# Side-chain swaps in a minibinder for a VOC family protein

How can a small helical protein grip a surface that offers both charge and grease? This site, on a VOC family protein from Sphingomonadaceae, mixes glutamates, glutamines and arginines with small nonpolar patches and exposed backbone. A binder has to satisfy the polar groups while covering the nonpolar ones.

Target sequence: MSRLYGNAIQAGYLVEALEPAIAFWTGTLGIGPFFVMPPPQFAWLRHDGQETERTDIIGQVALAQSGDIQIELIVPGPDASTYRDFLAGGGRGMHHLGMASDRFDDQRSAAIASGMTVATEGATQRTRFAYLQPPPDAPGPIIELIDMVPVMTEIYERVRAASQGWDGRDPMRAY

Starting binder, 63 residues: GLRARYRRVLVVLAIIKAEIEERAGEGSPAEESYKELYQEYLDFARELERLMDEEDRRLGRPR

Every structure and binding effect described here is computed, not measured. Each variant is built from the current lead and compared with it, beginning with the starting binder. Swaps are always in the binder.

## R8Q + V9N + A30Y

In helix 1, R8 forms a salt bridge with target E53 and V9 grazes target A43. In helix 2, A30 rests against target V151 and E154. Could R8Q + V9N + A30Y give a tighter hold?

Prediction: No, a far looser hold. No reliable bound arrangement emerges, and the swaps cannot be judged separately.

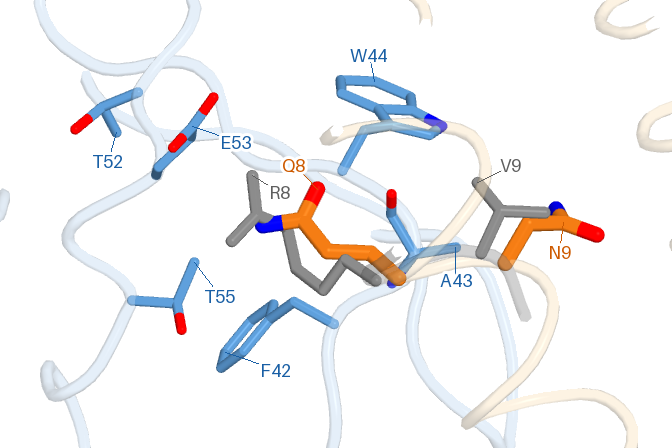
R8Q and V9N near target A43 and E53, with old side chains in gray, new ones in orange and target residues in blue. Here and below, any dashes link polar atoms that lie close in one sampled model; only those that persist from model to model count as bonds in the text.

## R5Y

R5, in helix 1, lies against target W44 and salt-bridges target E51, although it is also near the like-charged target R46. What happens to binding with R5Y?

Prediction: It probably deteriorates sharply, and the binder's placement becomes uncertain. Arginine can both cover an aromatic ring and pair with a carboxylate; tyrosine presumably fails to replace that combination.

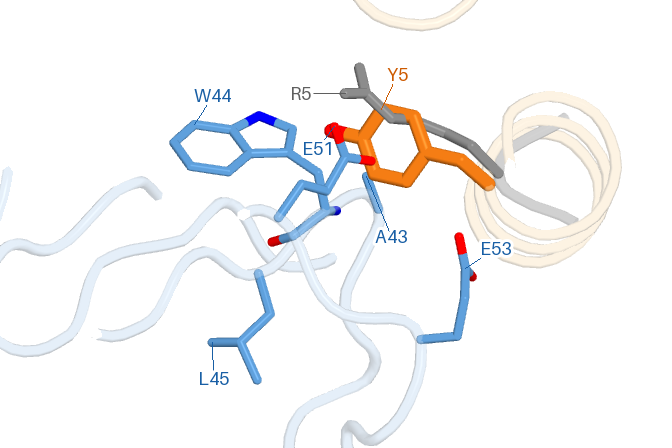
R5Y laid onto the earlier design's pose, near target W44 and E51.

## G1N + R8T + A30Y

The binder's terminal G1 makes a backbone hydrogen bond with target E53, which is also R8's partner, while A30 meets target V151 and E154. If we introduce G1N + R8T + A30Y, does binding go down?

Prediction: Yes, it drops steeply, with no dependable pose. Lost charge at position 8 or added bulk at 30 could be responsible.

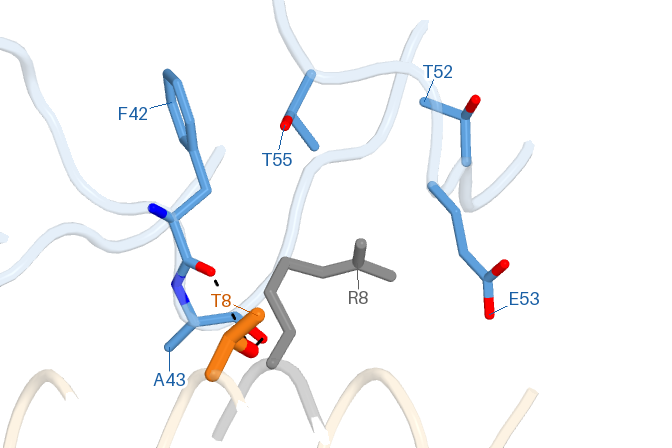
R8T near target A43 and E53.

## V9K

Binder V9 only brushes target A43. How does V9K look for binding?

Prediction: Very poor, and the model cannot place the binder with confidence. So light a contact does not explain the loss, though a long, charged side chain may fit badly beside this nonpolar spot.

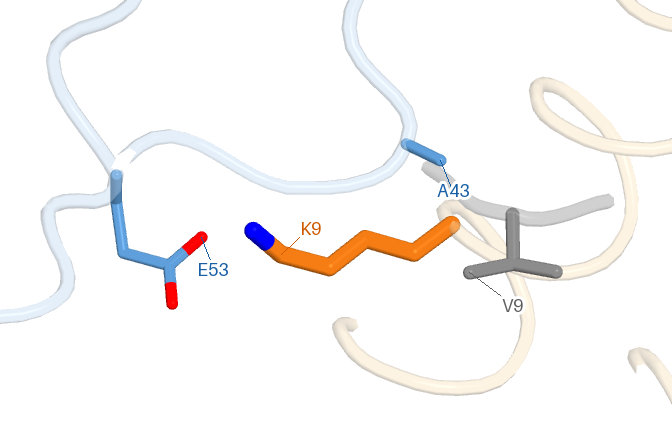
V9K laid onto the earlier design's pose, near target A43 and E53.

## R8T + V9E + Y34R

R8 pairs with target E53, V9 skims target A43, and Y34 in helix 2 leans on target V151. Would R8T + V9E + Y34R outcompete the current lead?

Prediction: No, it would plausibly lose by a wide margin. The docking is unresolved. Removing a salt bridge and putting charges beside nonpolar residues could each be costly.

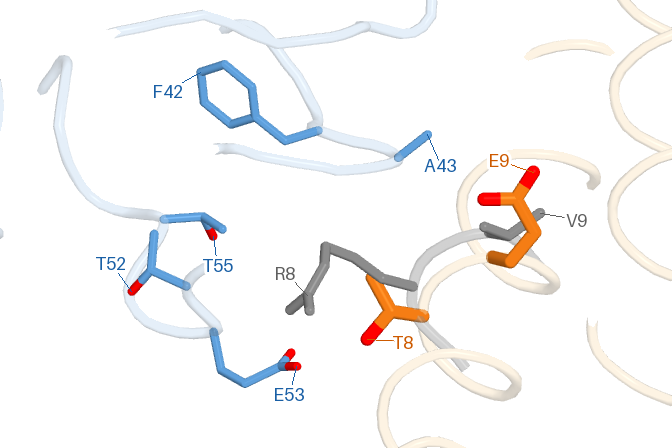
R8T and V9E laid onto the earlier design's pose, near target A43 and E53.

## G1S + A30D + L37A

G1 hydrogen-bonds to target E53, A30 touches target V151 and E154, and L37 in helix 2 covers target Q125 and R126. Could G1S + A30D + L37A tighten the hold?

Prediction: No, it loosens greatly, leaving no credible pose. Aspartate might repel target E154, and alanine offers less surface than leucine, but neither is tested alone.

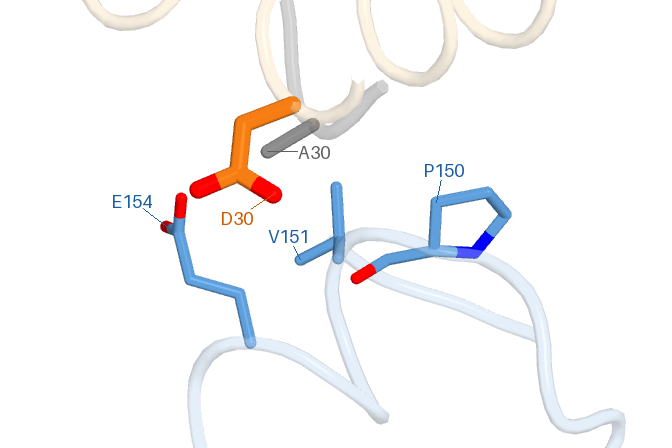
A30D laid onto the earlier design's pose, near target V151 and E154.

## R8Q

Binder R8 supplies a positive charge to target E53. What happens to binding with R8Q alone?

Prediction: It probably deteriorates badly, with no settled placement. Glutamine can hydrogen-bond but is shorter and neutral, so arginine's charge or reach seems important. This swap could by itself account for the loss with R8Q + V9N + A30Y.

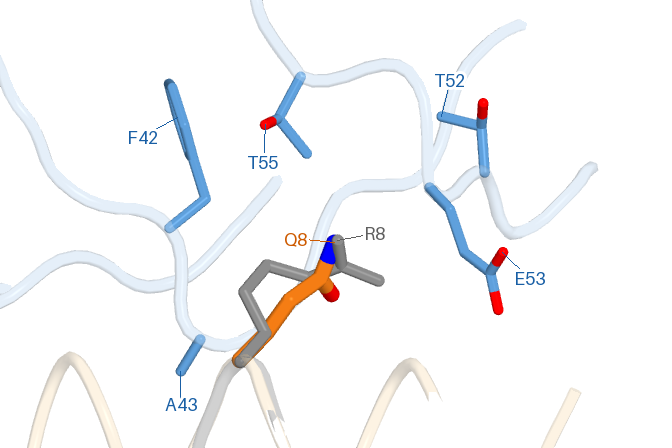
R8Q near target A43 and E53.

## I16N + P29F

I16 in helix 1 contacts target Q125, and P29 at the start of helix 2 contacts target P150. If we introduce I16N + P29F, does binding go down?

Prediction: Yes, it falls a long way, and no trustworthy complex forms. Asparagine gives up nonpolar surface and favors helices poorly, while phenylalanine adds bulk; either might be at fault.

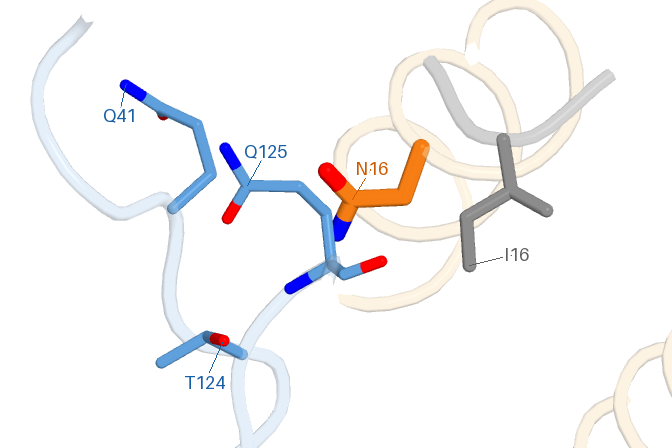
I16N laid onto the earlier design's pose, near target Q125.

## A4R + R5V + L37M

A4 in helix 1 grazes target E53, R5 engages target W44 and E51, and L37 meets target Q125 and R126. How does A4R + R5V + L37M look?

Prediction: Very poor for binding, with the pose in doubt. Given the R5Y result, losing R5 is a likely contributor, and an arginine next door does not rescue this combination.

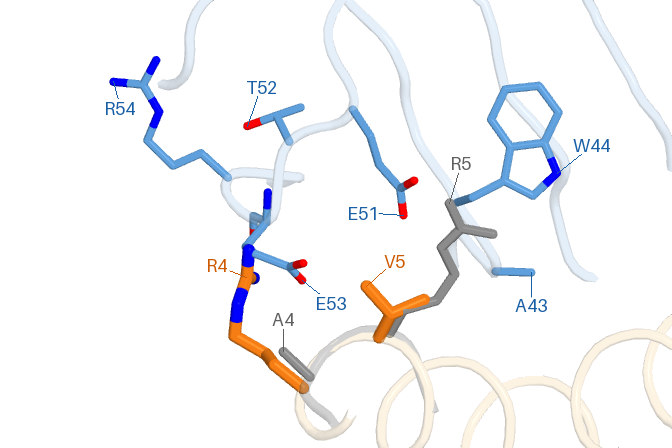
R5V and A4R laid onto the earlier design's pose, near target W44, E51 and E53.

## F44D

Binder F44, in helix 2, makes only glancing contact with target W44. Would F44D outcompete the current lead?

Prediction: Yes, plausibly it would, and it becomes the current lead. D44 has no persistent target contact, but binder R8 now lies against target A43. Removing the ring may let helix 1 settle differently, although the contacts do not establish the cause.

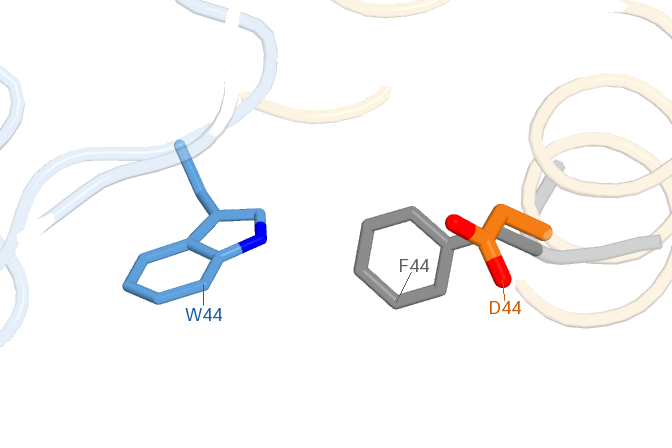
F44D near target W44.

## I16L + S33Y

I16 touches target Q125, and the small S33 in helix 2 sits against target P150 and V151. Could I16L + S33Y give a tighter hold?

Prediction: Yes, a tighter hold, and both swaps are carried forward. Y33 spreads across target R126, V149, P150 and V151 and hydrogen-bonds to the R126 backbone. L16 only skims Q125, while binder A30 loses target E154 and L37 loses R126. A ring that covers a nonpolar patch and presents a hydroxyl to backbone is an attractive explanation, but the swaps are not separated.

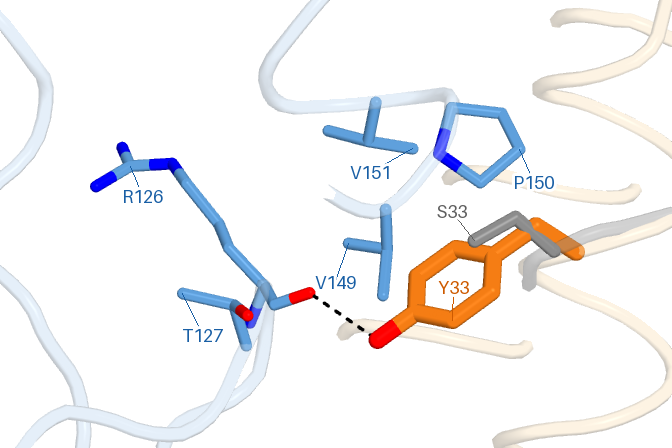
S33Y near target R126, V149, P150 and V151.

## Y33M + Y34W + Y41H

Y33 links the target's R126 backbone to the patch around P150, and Y34 meets target V151. Binder Y41, further along helix 2, touches target A43 and hydrogen-bonds to the target's T124 backbone. What happens with Y33M + Y34W + Y41H?

Prediction: Binding probably deteriorates greatly. M33 touches only P150 and E154, without the hydrogen bond. W34 keeps V151, and H41 keeps the T124 bond but loses A43. Binder L37 gains R126 and V151, yet binder R23 loses its salt bridge to target E154. The cost may be spread across several changes.

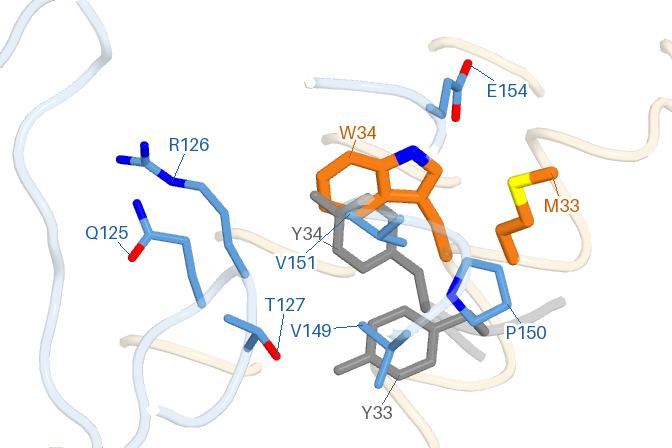
Y33M and Y34W near target R126, P150, V151 and E154.

## Y33R

Binder Y33 covers target R126, V149, P150 and V151 and bonds to the R126 backbone. If we introduce Y33R, does binding go down?

Prediction: Yes, it drops heavily. R33 still reaches V149, P150 and V151 but loses R126 altogether. Touching the patch is apparently not enough: the ring and its hydrogen bond seem to matter, and a positive charge may be unwelcome near R126.

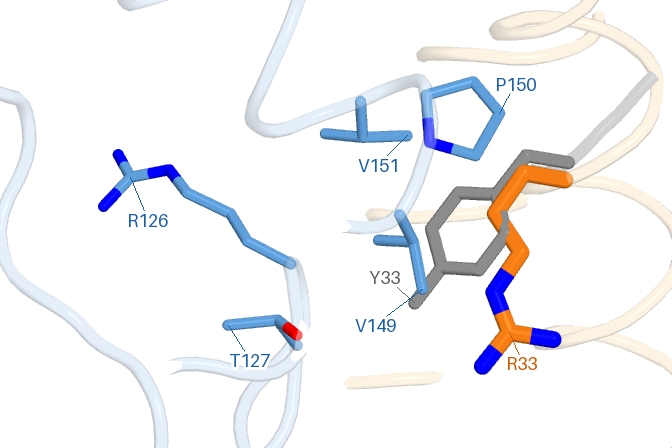
Y33R near target R126, V149, P150 and V151.

## R5Y + V11S + R23K

In helix 1, R5 engages target W44 and E51, V11 brushes target Q41, and R23 pairs with target E154. How does R5Y + V11S + R23K look?

Prediction: Poor; binding deteriorates. Y5 touches target A43 instead of W44 and E51, and binder Y33 no longer rests on target R126. S11 still brushes Q41 and K23 keeps the salt bridge, so position 5 is the main suspect.

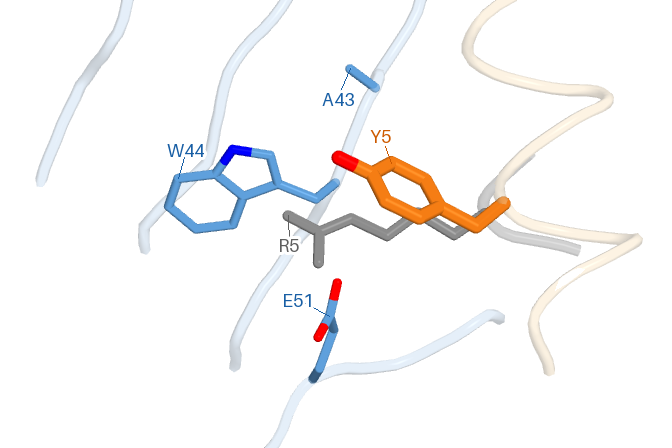
R5Y near target A43, W44 and E51.

## V12A + A14V + A30V

V12 in helix 1 nestles among target Q41, A43 and Q125. A14 has no lasting target contact, and A30 touches target V151. Would V12A + A14V + A30V outcompete the current lead?

Prediction: No, it would plausibly lose heavily. Neither A12 nor V14 holds a target contact. V30 reaches P150, V151 and E154, but binder Y33 stops resting on target R126. Shrinking position 12 may leave a gap, and enlarging 30 may disturb helix 2.

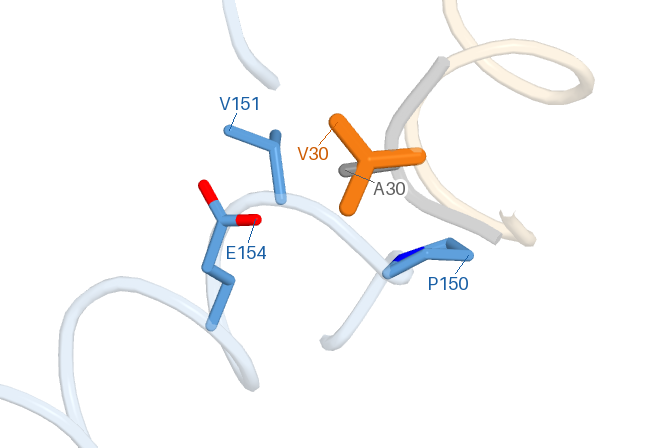
A30V near target P150, V151 and E154.

## R5A + A30L

R5 contacts target W44 and E51, and A30 contacts target V151. Could R5A + A30L tighten the hold?

Prediction: No, the hold is much looser. A5 no longer engages the target. L30 adds P150, but binder R8 loses target A43 and R23 loses its bridge to target E154. Giving up both salt bridges probably outweighs the extra nonpolar contact.

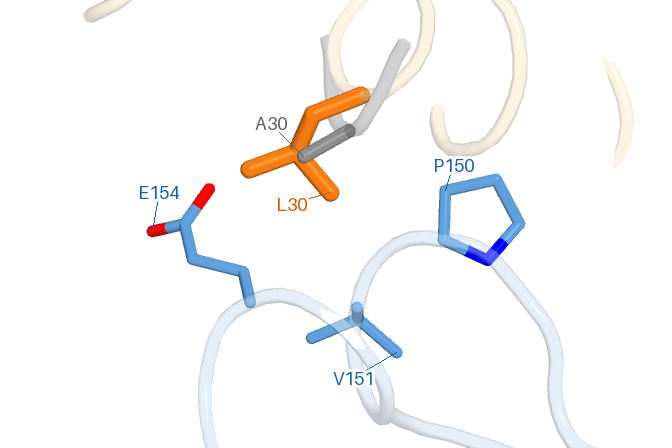
A30L near target P150, V151 and E154.

## P29A + E31L + Y34L

In helix 2, P29 lies against target P150, E31 has no stable target contact, and Y34 leans on target V151. What happens with P29A + E31L + Y34L?

Prediction: Binding probably improves, and this variant becomes the current lead. A29 only grazes P150, L31 stays clear of the target, and L34 keeps V151. Binder A30 regains target E154 and L37 regains target R126. Smaller side chains at 29 and 34 may seat the helix better, but no single swap can be credited.

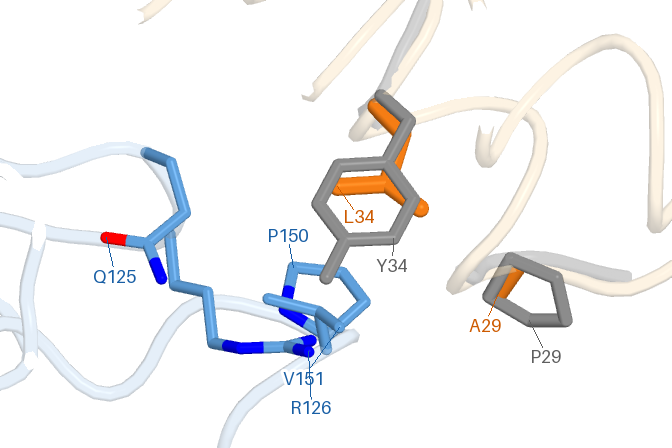
Y34L and P29A near target P150 and V151.

## V12L + Y33R

V12 contacts target Q41, A43 and Q125, while Y33 covers target V149, P150 and V151 and bonds to the R126 backbone. If we introduce V12L + Y33R, does binding go down?

Prediction: Yes, it drops. L12 additionally reaches target F42 and T124, whereas R33 loses the hydrogen bond and V151. Since Y33R is harmful alone, it may mask the effect of V12L.

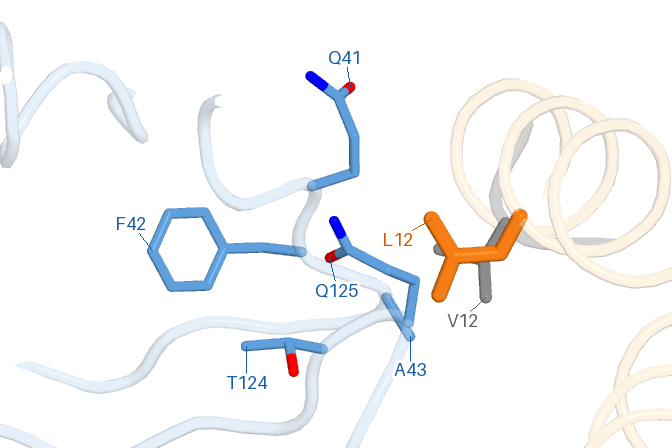
V12L near target Q41, F42, A43, T124 and Q125.

## S28K + Y33V

S28, in the binder loop before helix 2, grazes target E154. Y33 bonds to the target's R126 backbone and covers the neighboring patch. How does S28K + Y33V look?

Prediction: Very poor; binding deteriorates markedly. K28 forms no lasting contact, despite the nearby acid. V33 keeps P150 and V151 but loses V149 and the hydrogen bond. Binder R8 gains contact with target E53, but A30 loses V151 and E154. Valine is probably too short to replace tyrosine.

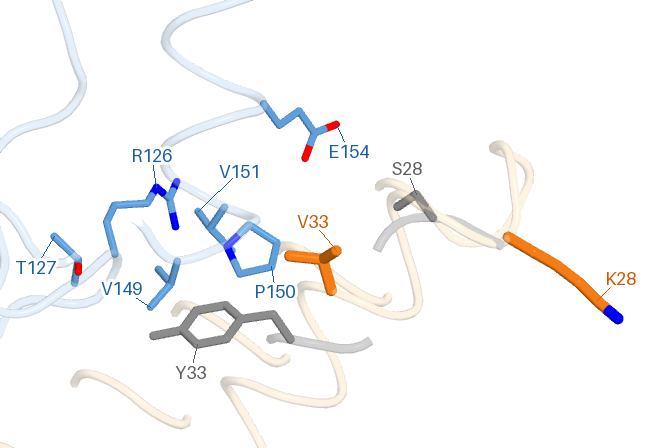
Y33V and S28K near target R126, V149, P150 and E154.

## The resulting design

The best design carries I16L + P29A + E31L + S33Y + Y34L + F44D. It is predicted to bind far better than the starting binder, with a confidently modelled interface.

Final sequence: GLRARYRRVLVVLAILKAEIEERAGEGSAALEYLKELYQEYLDDARELERLMDEEDRRLGRPR

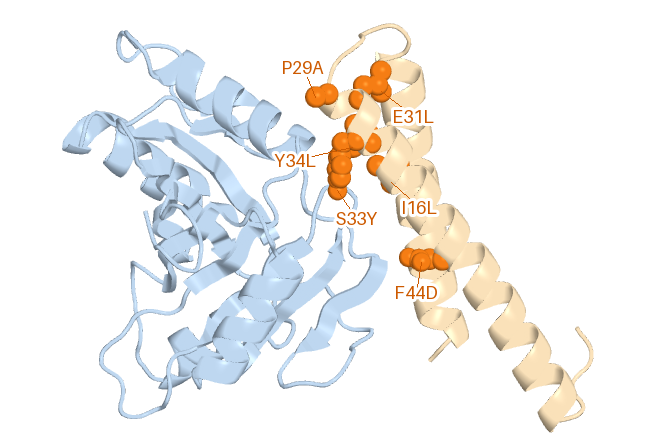
The whole final complex, with the target in pale blue, the binder in pale orange and side chains that differ from the start as orange spheres.

## What this target wants

On helix 1, the predictions favor arginines at binder positions 5 and 8. R5 covers target W44 and pairs with target E51. In the final model R8 also pairs with E51, rather than E53, and hydrogen-bonds to the target's A43 backbone. Nonpolar V12 and I15 lie against target Q41 and Q125, while a positive side chain at 23 meets target E154.

On helix 2, they favor tyrosine at 33, covering target V149, P150 and V151 while bonding to the R126 backbone. Binder Y41 makes a similar bond to target T124. Leucines at 34 and 37 suit target V151 and R126, and binder position 44 does better with aspartate than phenylalanine.

The predictions argue against replacing R5, R8 or Y33 and against lysine at 9. They also discourage other polar residues at 9, shrinking 12 and enlarging A30, although those swaps appear only in combinations.